# Shaping an antibody Fv against a Sphingomonadaceae thermonuclease family protein

The binder, an antibody Fv, covers a stretch of strand and a neighboring region of helices and loops on a thermonuclease family protein from Sphingomonadaceae. This surface mixes accessible backbone, charged side chains and small hydrophobic patches. All structures and binding outcomes here are computed predictions, not measurements.

Target sequence: MSSCHAIDGDTLRCGEERIRLVGIDAPELPGHCRPGRMCAPGDPYAATSGLSDMVRSTMPIQRYGVDKYGRTIAALEGTQGDLSCAQLRDGNAIYKPQWDDRLHVARTCPGAMKV

Starting design: VH: QVQLQQSGAELVKPGASVKLSCKASGYTDDYRYVYWVKQRPGQGLEWIGEINTDYGDTNFNEKFKSKATLTVDKSSSTAYMQLSSLTSEDSAVYYCTRGSVLDYWGQGTLVTVSA VL: DIQMTQSPASLSVSVGETVTITCRASENVSLVSAWYQQKQGKSPQLLVYAASYLADGVPSRFSGSGSGTQYSLKINSLQSEDFGSYYCQHLDIHSITFGGGTKLEIK

Folding the sequences together gives this model.
Amino acid sequence: MSSCHAIDGDTLRCGEERIRLVGIDAPELPGHCRPGRMCAPGDPYAATSGLSDMVRSTMPIQRYGVDKYGRTIAALEGTQGDLSCAQLRDGNAIYKPQWDDRLHVARTCPGAMKV
Amino acid sequence: QVQLQQSGAELVKPGASVKLSCKASGYTDDYRYVYWVKQRPGQGLEWIGEINTDYGDTNFNEKFKSKATLTVDKSSSTAYMQLSSLTSEDSAVYYCTRGSVLDYWGQGTLVTVSA
Amino acid sequence: DIQMTQSPASLSVSVGETVTITCRASENVSLVSAWYQQKQGKSPQLLVYAASYLADGVPSRFSGSGSGTQYSLKINSLQSEDFGSYYCQHLDIHSITFGGGTKLEIK
């Protein structure tokens, strides 16, 4: 996967494709937490910057599907390994088991989920 | 919430095929995989395989690779499992389940293979 | 391939007692484990996922623990509705494996 940049703490744009990182929820930028949703706590700007710092020019990708907003649900491997796992380890996201397709995050970094 | 409604009980002869259905209702956006599980009377649970409802790719327990065929019809939110070349060993209850942690289960379909 | 050995296979206990069911994987890998309850004639229901997280609506008398090769489900102060069969489950890279089951019966 090439030409990626972070949009927020759990979303990237890679060329024409928007990638939503599997199994995690990052803090939303101001005004982006929908009413009635339990949004992740934390600093959305720190989460976005943290993700951006780990992006490589070419990243291995595993795609799981497409959500109703047209984003590809996927795992990407950056400079610190799996990006979902790295965001969890850095405190930039919380684990969402309902969004963890094939338990990718749980298998890859069980320690980061604070078992 | 997601609810899974499975097709009714089947009484079939050895050597025949049967096609089981699993229809989802409610919210399914986060439940991209359908898993199938076998349970013989008085015995434990055995994973058969799974299908991605967005991409249609499958993964099987090697034991069932030549026995089961998985398909999905996204327009009706229905997954199917076809069992071929039936023998008495195929007599069981078959469950479909969805969710990354197999959190939603259908009611099961009893298949009885009898001469 | 990873195999799960679940013990005990059956257990006869009274209401109010505390029980522990164990599941041992054949390899020391960081695998996700879950626990399911199945009452007779019913579908399995998720109790615990990712070793220690309770599913929604599961009473706090249930708890899961473990890592590596050994995982446990503990039921404190058993209630009459807790009798049934229990299964551990784990996910490896290419497969889902269930333990052989534990039948929990009233003494």

Numbering is sequential along each chain. Binder residues carry VH or VL, and unprefixed residues belong to the target. Initially, VH R32 and CDR-H2 lie against the strand around G65, VH R32 and VH E50 form salt bridges with D101 and R102 respectively, and VL touches P97, L103, A106 and P110. Each round modifies the parent, meaning the best design so far.

## Round 1: VL L91I + VL D92G

In CDR-L3, VL L91 rests on L103, while VL D92 only grazes R107. The variant's predicted engagement with the target intensifies, and it becomes the parent.

VL I91 still meets L103, and the VL G92 backbone hydrogen-bonds to R102 and R107, although some contacts elsewhere lapse. Glycine's flexibility may let the loop turn its backbone toward the arginines, but neither replacement is tested alone.

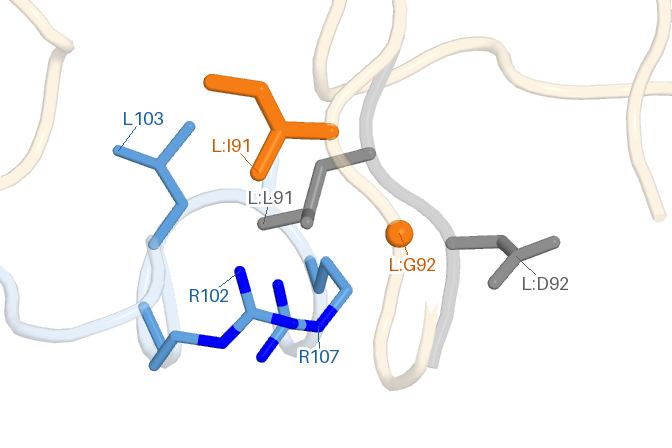
VL L91I + VL D92G beside R102, L103 and R107, with old side chains gray, new ones orange and target residues blue. Dashes in these pictures mark polar contacts in a single prediction; the text follows the consensus of the predictions, so the two can differ.

## Round 2: VH D54L + VH Y55F

In CDR-H2, VH D54 touches G65 and hydrogen-bonds to the V66 backbone, while VH Y55 lies across R63, Y64 and G65. If these replacements are introduced, binding is expected to weaken sharply, so the parent stays.

No reliable pose emerges. Leucine's side chain cannot bond to V66, a plausible cause, though losing the tyrosine hydroxyl may also matter.

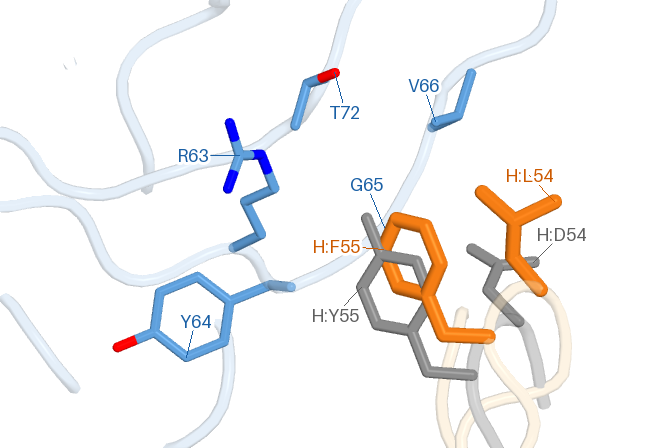
VH D54L + VH Y55F beside R63 through V66 and T72.

## Round 3: VH D29A + VL V32I

VH D29 in CDR-H1 contacts K68, and VL V32 in CDR-L1 sits against L103, A106 and R107. Modeled binding moves neither clearly up nor down, and the parent is retained.

VH A29 only brushes K68, and VL I32 has no lasting contact. The original contacts seem to contribute little in this parent.

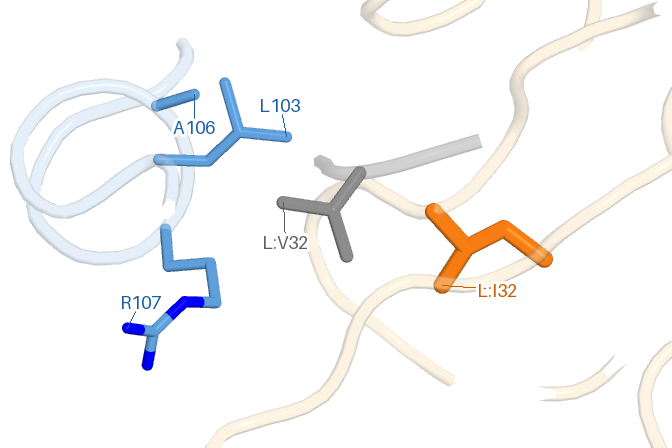
VL V32I beside L103, A106 and R107.

## Round 4: VH R32L + VH D54E + VL Y49F

VH R32 in CDR-H1 lies against G65 and I73 and pairs with D101. VH D54 bonds to the V66 backbone, and framework residue VL Y49 touches P97. With these replacements, predicted affinity decreases steeply, and none is kept.

The variant cannot be placed with confidence. Leucine cannot form the salt bridge, and glutamate may be too long for the backbone bond, but the blame cannot be apportioned.

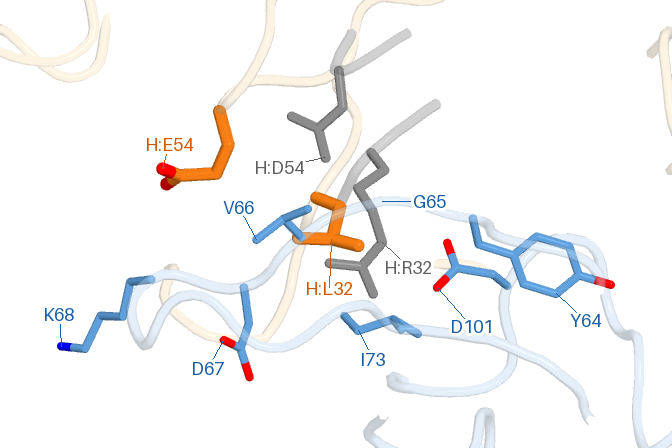
VH R32L + VH D54E beside Y64 through K68, I73 and D101.

## Round 5: VH Y27F + VH N52L

VH Y27 in CDR-H1 scarcely reaches K68, whereas VH N52 in CDR-H2 hydrogen-bonds to the Y64 backbone. Next to the parent, the variant is predicted to bind far worse and is dropped.

Its pose is uncertain. The likelier cause is VH N52L, since a nonpolar side chain could leave a backbone polar group covered but unpaired.

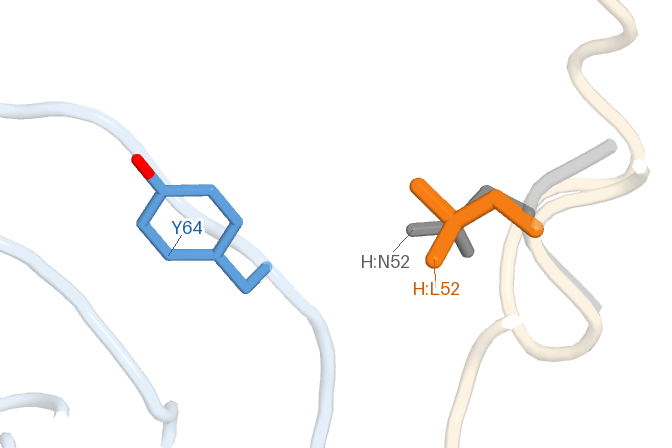
VH N52L beside Y64.

## Round 6: VH D29E + VL I93E

VH D29 contacts K68, while VL I93 in CDR-L3 leans on R107 and bonds through its backbone to R102. Per the model, the pair probably enhances recognition of the target, and both carry forward.

VH E29 reaches D67 and K68 and hydrogen-bonds to the K68 backbone. VL E93 keeps its predecessor's contacts, and VL Y53 picks up V115. Longer reach in VH and added negative charge near the arginines could each help.

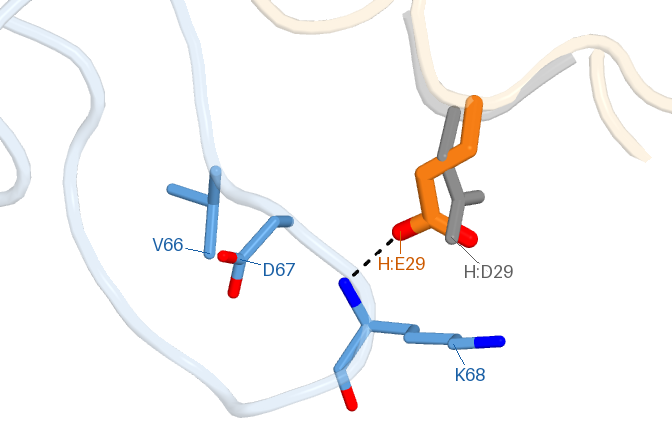
VH D29E beside V66, D67 and K68.

## Round 7: VH R32Y + VL S30G

VH R32 meets G65, I73 and D101, and VL S30 in CDR-L1 touches P110. The variant's modeled engagement remains about steady, so the parent stands.

VH Y32 spreads over Y64, G65, V66, I73 and D101, while VL G30 loses contact and VH E29 loses its backbone bond. Broad aromatic packing may compensate for the missing salt bridge, as leucine perhaps cannot.

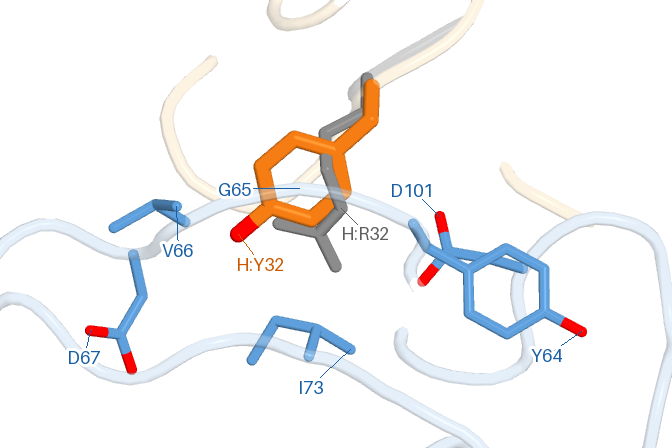
VH R32Y beside Y64 through D67, I73 and D101.

## Round 8: VH D54S + VH G56L + VH V101I

VH D54 touches G65 and bonds to V66, nearby VH G56 has no stable contact, and VH V101 in CDR-H3 skims L103. If all three are replaced, binding is expected to improve, making this the new parent.

VH S54 preserves the aspartate's contacts, suggesting that the V66 bond needs no charge. VH L56 stays off the target, and VH I101 remains marginal. Elsewhere, VL Y53 gains M113 and VL I91 gains R102 packing and a backbone bond to R107, while VH E29 and VH E50 lose some contact. The benefit may be indirect.

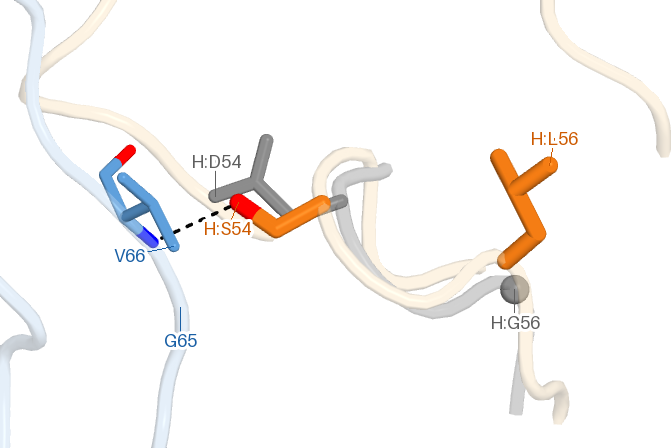
VH D54S + VH G56L with G65 and V66.

## Round 9: VH S100T + VL G92S

VH S100 in CDR-H3 sits against Q98 and D100, bonding to the Q98 backbone. The VL G92 backbone bonds to R102. Computed binding moves little in either direction, and neither replacement is kept.

VH T100 bonds to the P97 backbone instead, and VL S92 retains the R102 bond, which evidently does not require glycine. A new bond from VL E93 to Y64 may offset the one lost between VL I91 and R107.

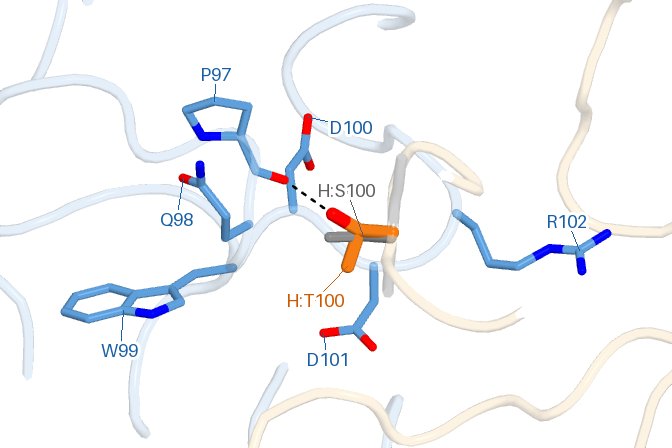
VH S100T beside P97 through R102.

## Round 10: VH Y55R + VL I91K

VH Y55 covers R63 through V66, while VL I91 rests on R102 and L103 and bonds through its backbone to R107. With this pair, predicted affinity decreases greatly, and the parent stays.

There is no dependable pose to inspect. Both replacements put positive charge near target arginines, so repulsion is plausible, alongside lost aromatic packing.

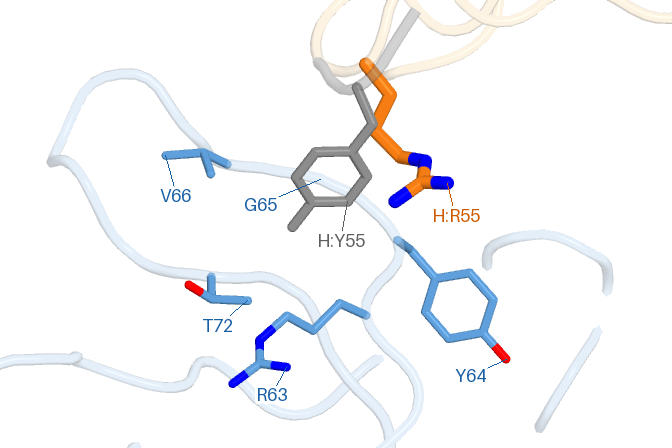
VH Y55R beside R63 through V66 and T72.

## Round 11: VH Y27W + VH S100D + VL G92T

VH Y27 grazes K68, VH S100 meets Q98 and D100, and VL G92 bonds to R102. Next to the parent, the variant binds worse in the model and is set aside.

VH W27 makes no consistent contact, VL T92 keeps the R102 bond, and VL I91 loses its R107 bond. VH D100 finds backbone bonds at W99 and R102 but sits close to D101, where repulsion between carboxylates may outweigh those gains.

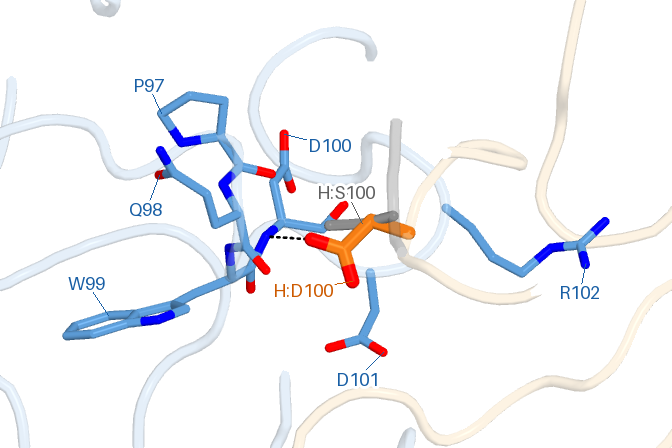
VH S100D beside P97 through R102.

## Round 12: VH S54N + VH Y55V

VH S54 touches G65 and bonds to V66, and VH Y55 spans R63 through V66. Per the model, the pair probably impairs recognition severely, so it is discarded.

VH N54 merely skims V66, D67 and K68, VH V55 touches only V66, and VH R32 comes off G65. Valine seems too small to cover the strand, and the lost V66 bond probably compounds the damage.

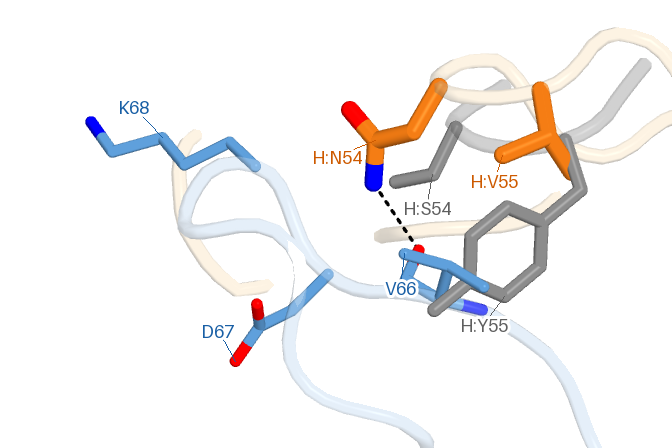
VH S54N + VH Y55V near V66, D67 and K68, with the old binder overlaid on the new pose.

## Round 13: VH S54Y + VH Y55R

The parent again holds the strand through the VH S54 hydrogen bond and the VH Y55 ring. The variant's predicted engagement fades drastically, leaving the parent in place.

VH Y54 touches V66 without bonding, VH R55 hardly reaches G65, and VH R32 loses G65. Moving the ring one position earlier apparently cannot reproduce the original fit.

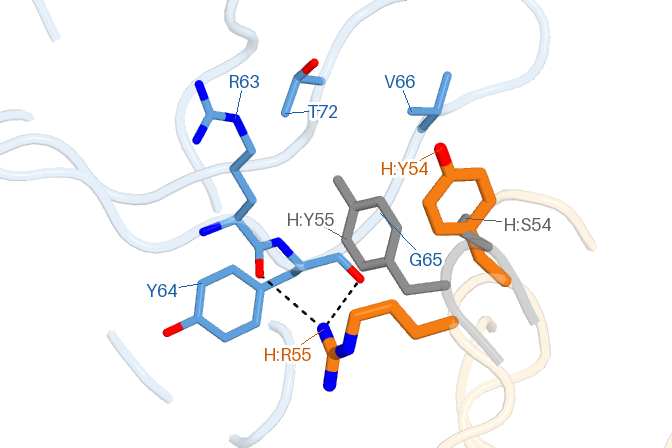
VH S54Y + VH Y55R beside R63 through V66 and T72.

## Round 14: VL S33V + VL I91D

VL S33 in CDR-L1 has no regular target contact, while VL I91 meets R102, L103 and R107. If both are replaced, binding is predicted to improve, and both carry forward.

VL V33 stays off the target. VL D91 gives up L103 but forms salt bridges with R102 and R107, keeping its backbone bond to R107, while VL G92 loses its R102 bond. Charge pairing is the likeliest explanation and fits the lysine result in round 10, though VL V33 could help indirectly.

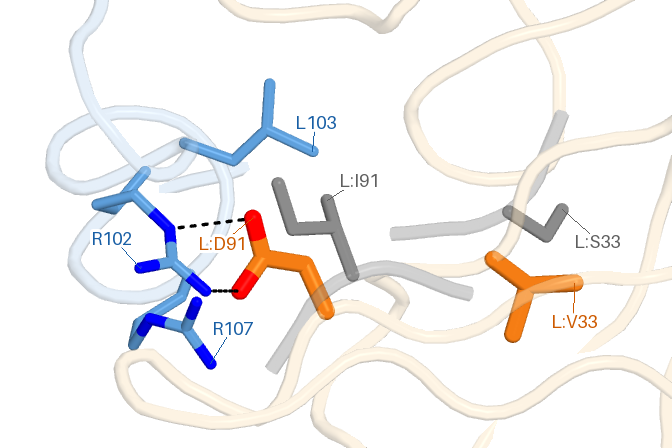
VL S33V + VL I91D with R102, L103 and R107.

## Round 15: VH Y27W + VH Y55Q

VH Y27 now has no persistent contact, and VH Y55 still covers R63 through V66. Relative to the parent, modeled binding moves downward, and the variant is not kept.

VH W27 remains off the target. VH Q55 reaches only Y64 and G65, and new VH Y33 contacts with Y64 and D101 apparently fail to compensate. Reduced strand coverage is the likely cost, although tryptophan could also disturb CDR-H1.

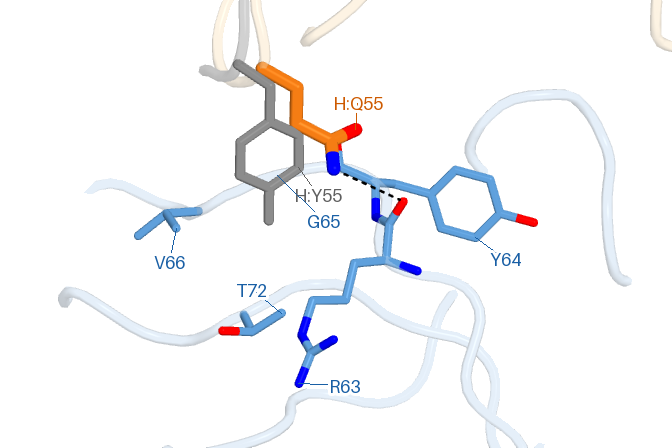
VH Y55Q beside R63 through V66 and T72.

## The resulting design

The best design comes from round 14 and is predicted to bind far better than the start, with a confidently modeled interface. It carries VH D29E + VH D54S + VH G56L + VH V101I + VL S33V + VL L91D + VL D92G + VL I93E.

Final design: VH: QVQLQQSGAELVKPGASVKLSCKASGYTEDYRYVYWVKQRPGQGLEWIGEINTSYLDTNFNEKFKSKATLTVDKSSSTAYMQLSSLTSEDSAVYYCTRGSILDYWGQGTLVTVSA VL: DIQMTQSPASLSVSVGETVTITCRASENVSLVVAWYQQKQGKSPQLLVYAASYLADGVPSRFSGSGSGTQYSLKINSLQSEDFGSYYCQHDGEHSITFGGGTKLEIK

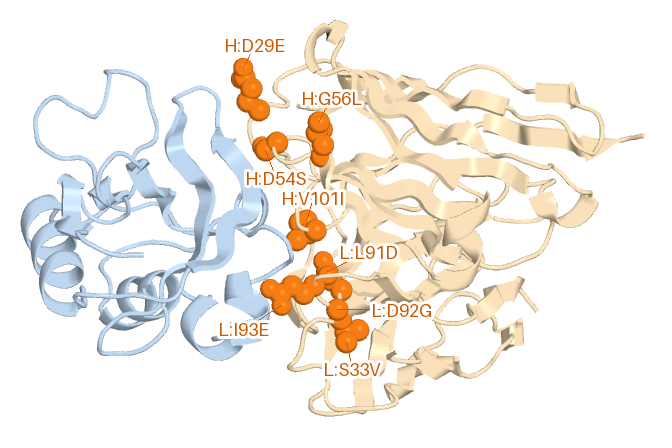
The whole final complex, with the target pale blue, the binder pale orange and side chains that differ from the start as orange spheres.

## What this target wants from a binder

Every round combines replacements, so preferences at single positions are inferences. Along the R63 to V66 strand, the predictions favor backbone hydrogen bonds from VH N52 and a small polar residue at VH 54, either serine or aspartate, with tyrosine at VH 55 covering the strand. VH 32 suits arginine, which pairs with D101, or a broadly packing tyrosine. Glutamate at VH 29 ends up in a salt bridge with K68, though this position seems more forgiving.

Around R102 and R107, the predictions favor acidic partners at VL 91 and VH 50, supported by CDR-L3 backbone bonds. Near acidic D100 and D101, they favor a small neutral hydroxyl residue at VH 100, serine or threonine.

They disfavor designs that replace VH Y55, enlarge VH 54, put leucine at VH 32 or VH 52, or bring like charges together, as with lysine at VL 91 or aspartate at VH 100.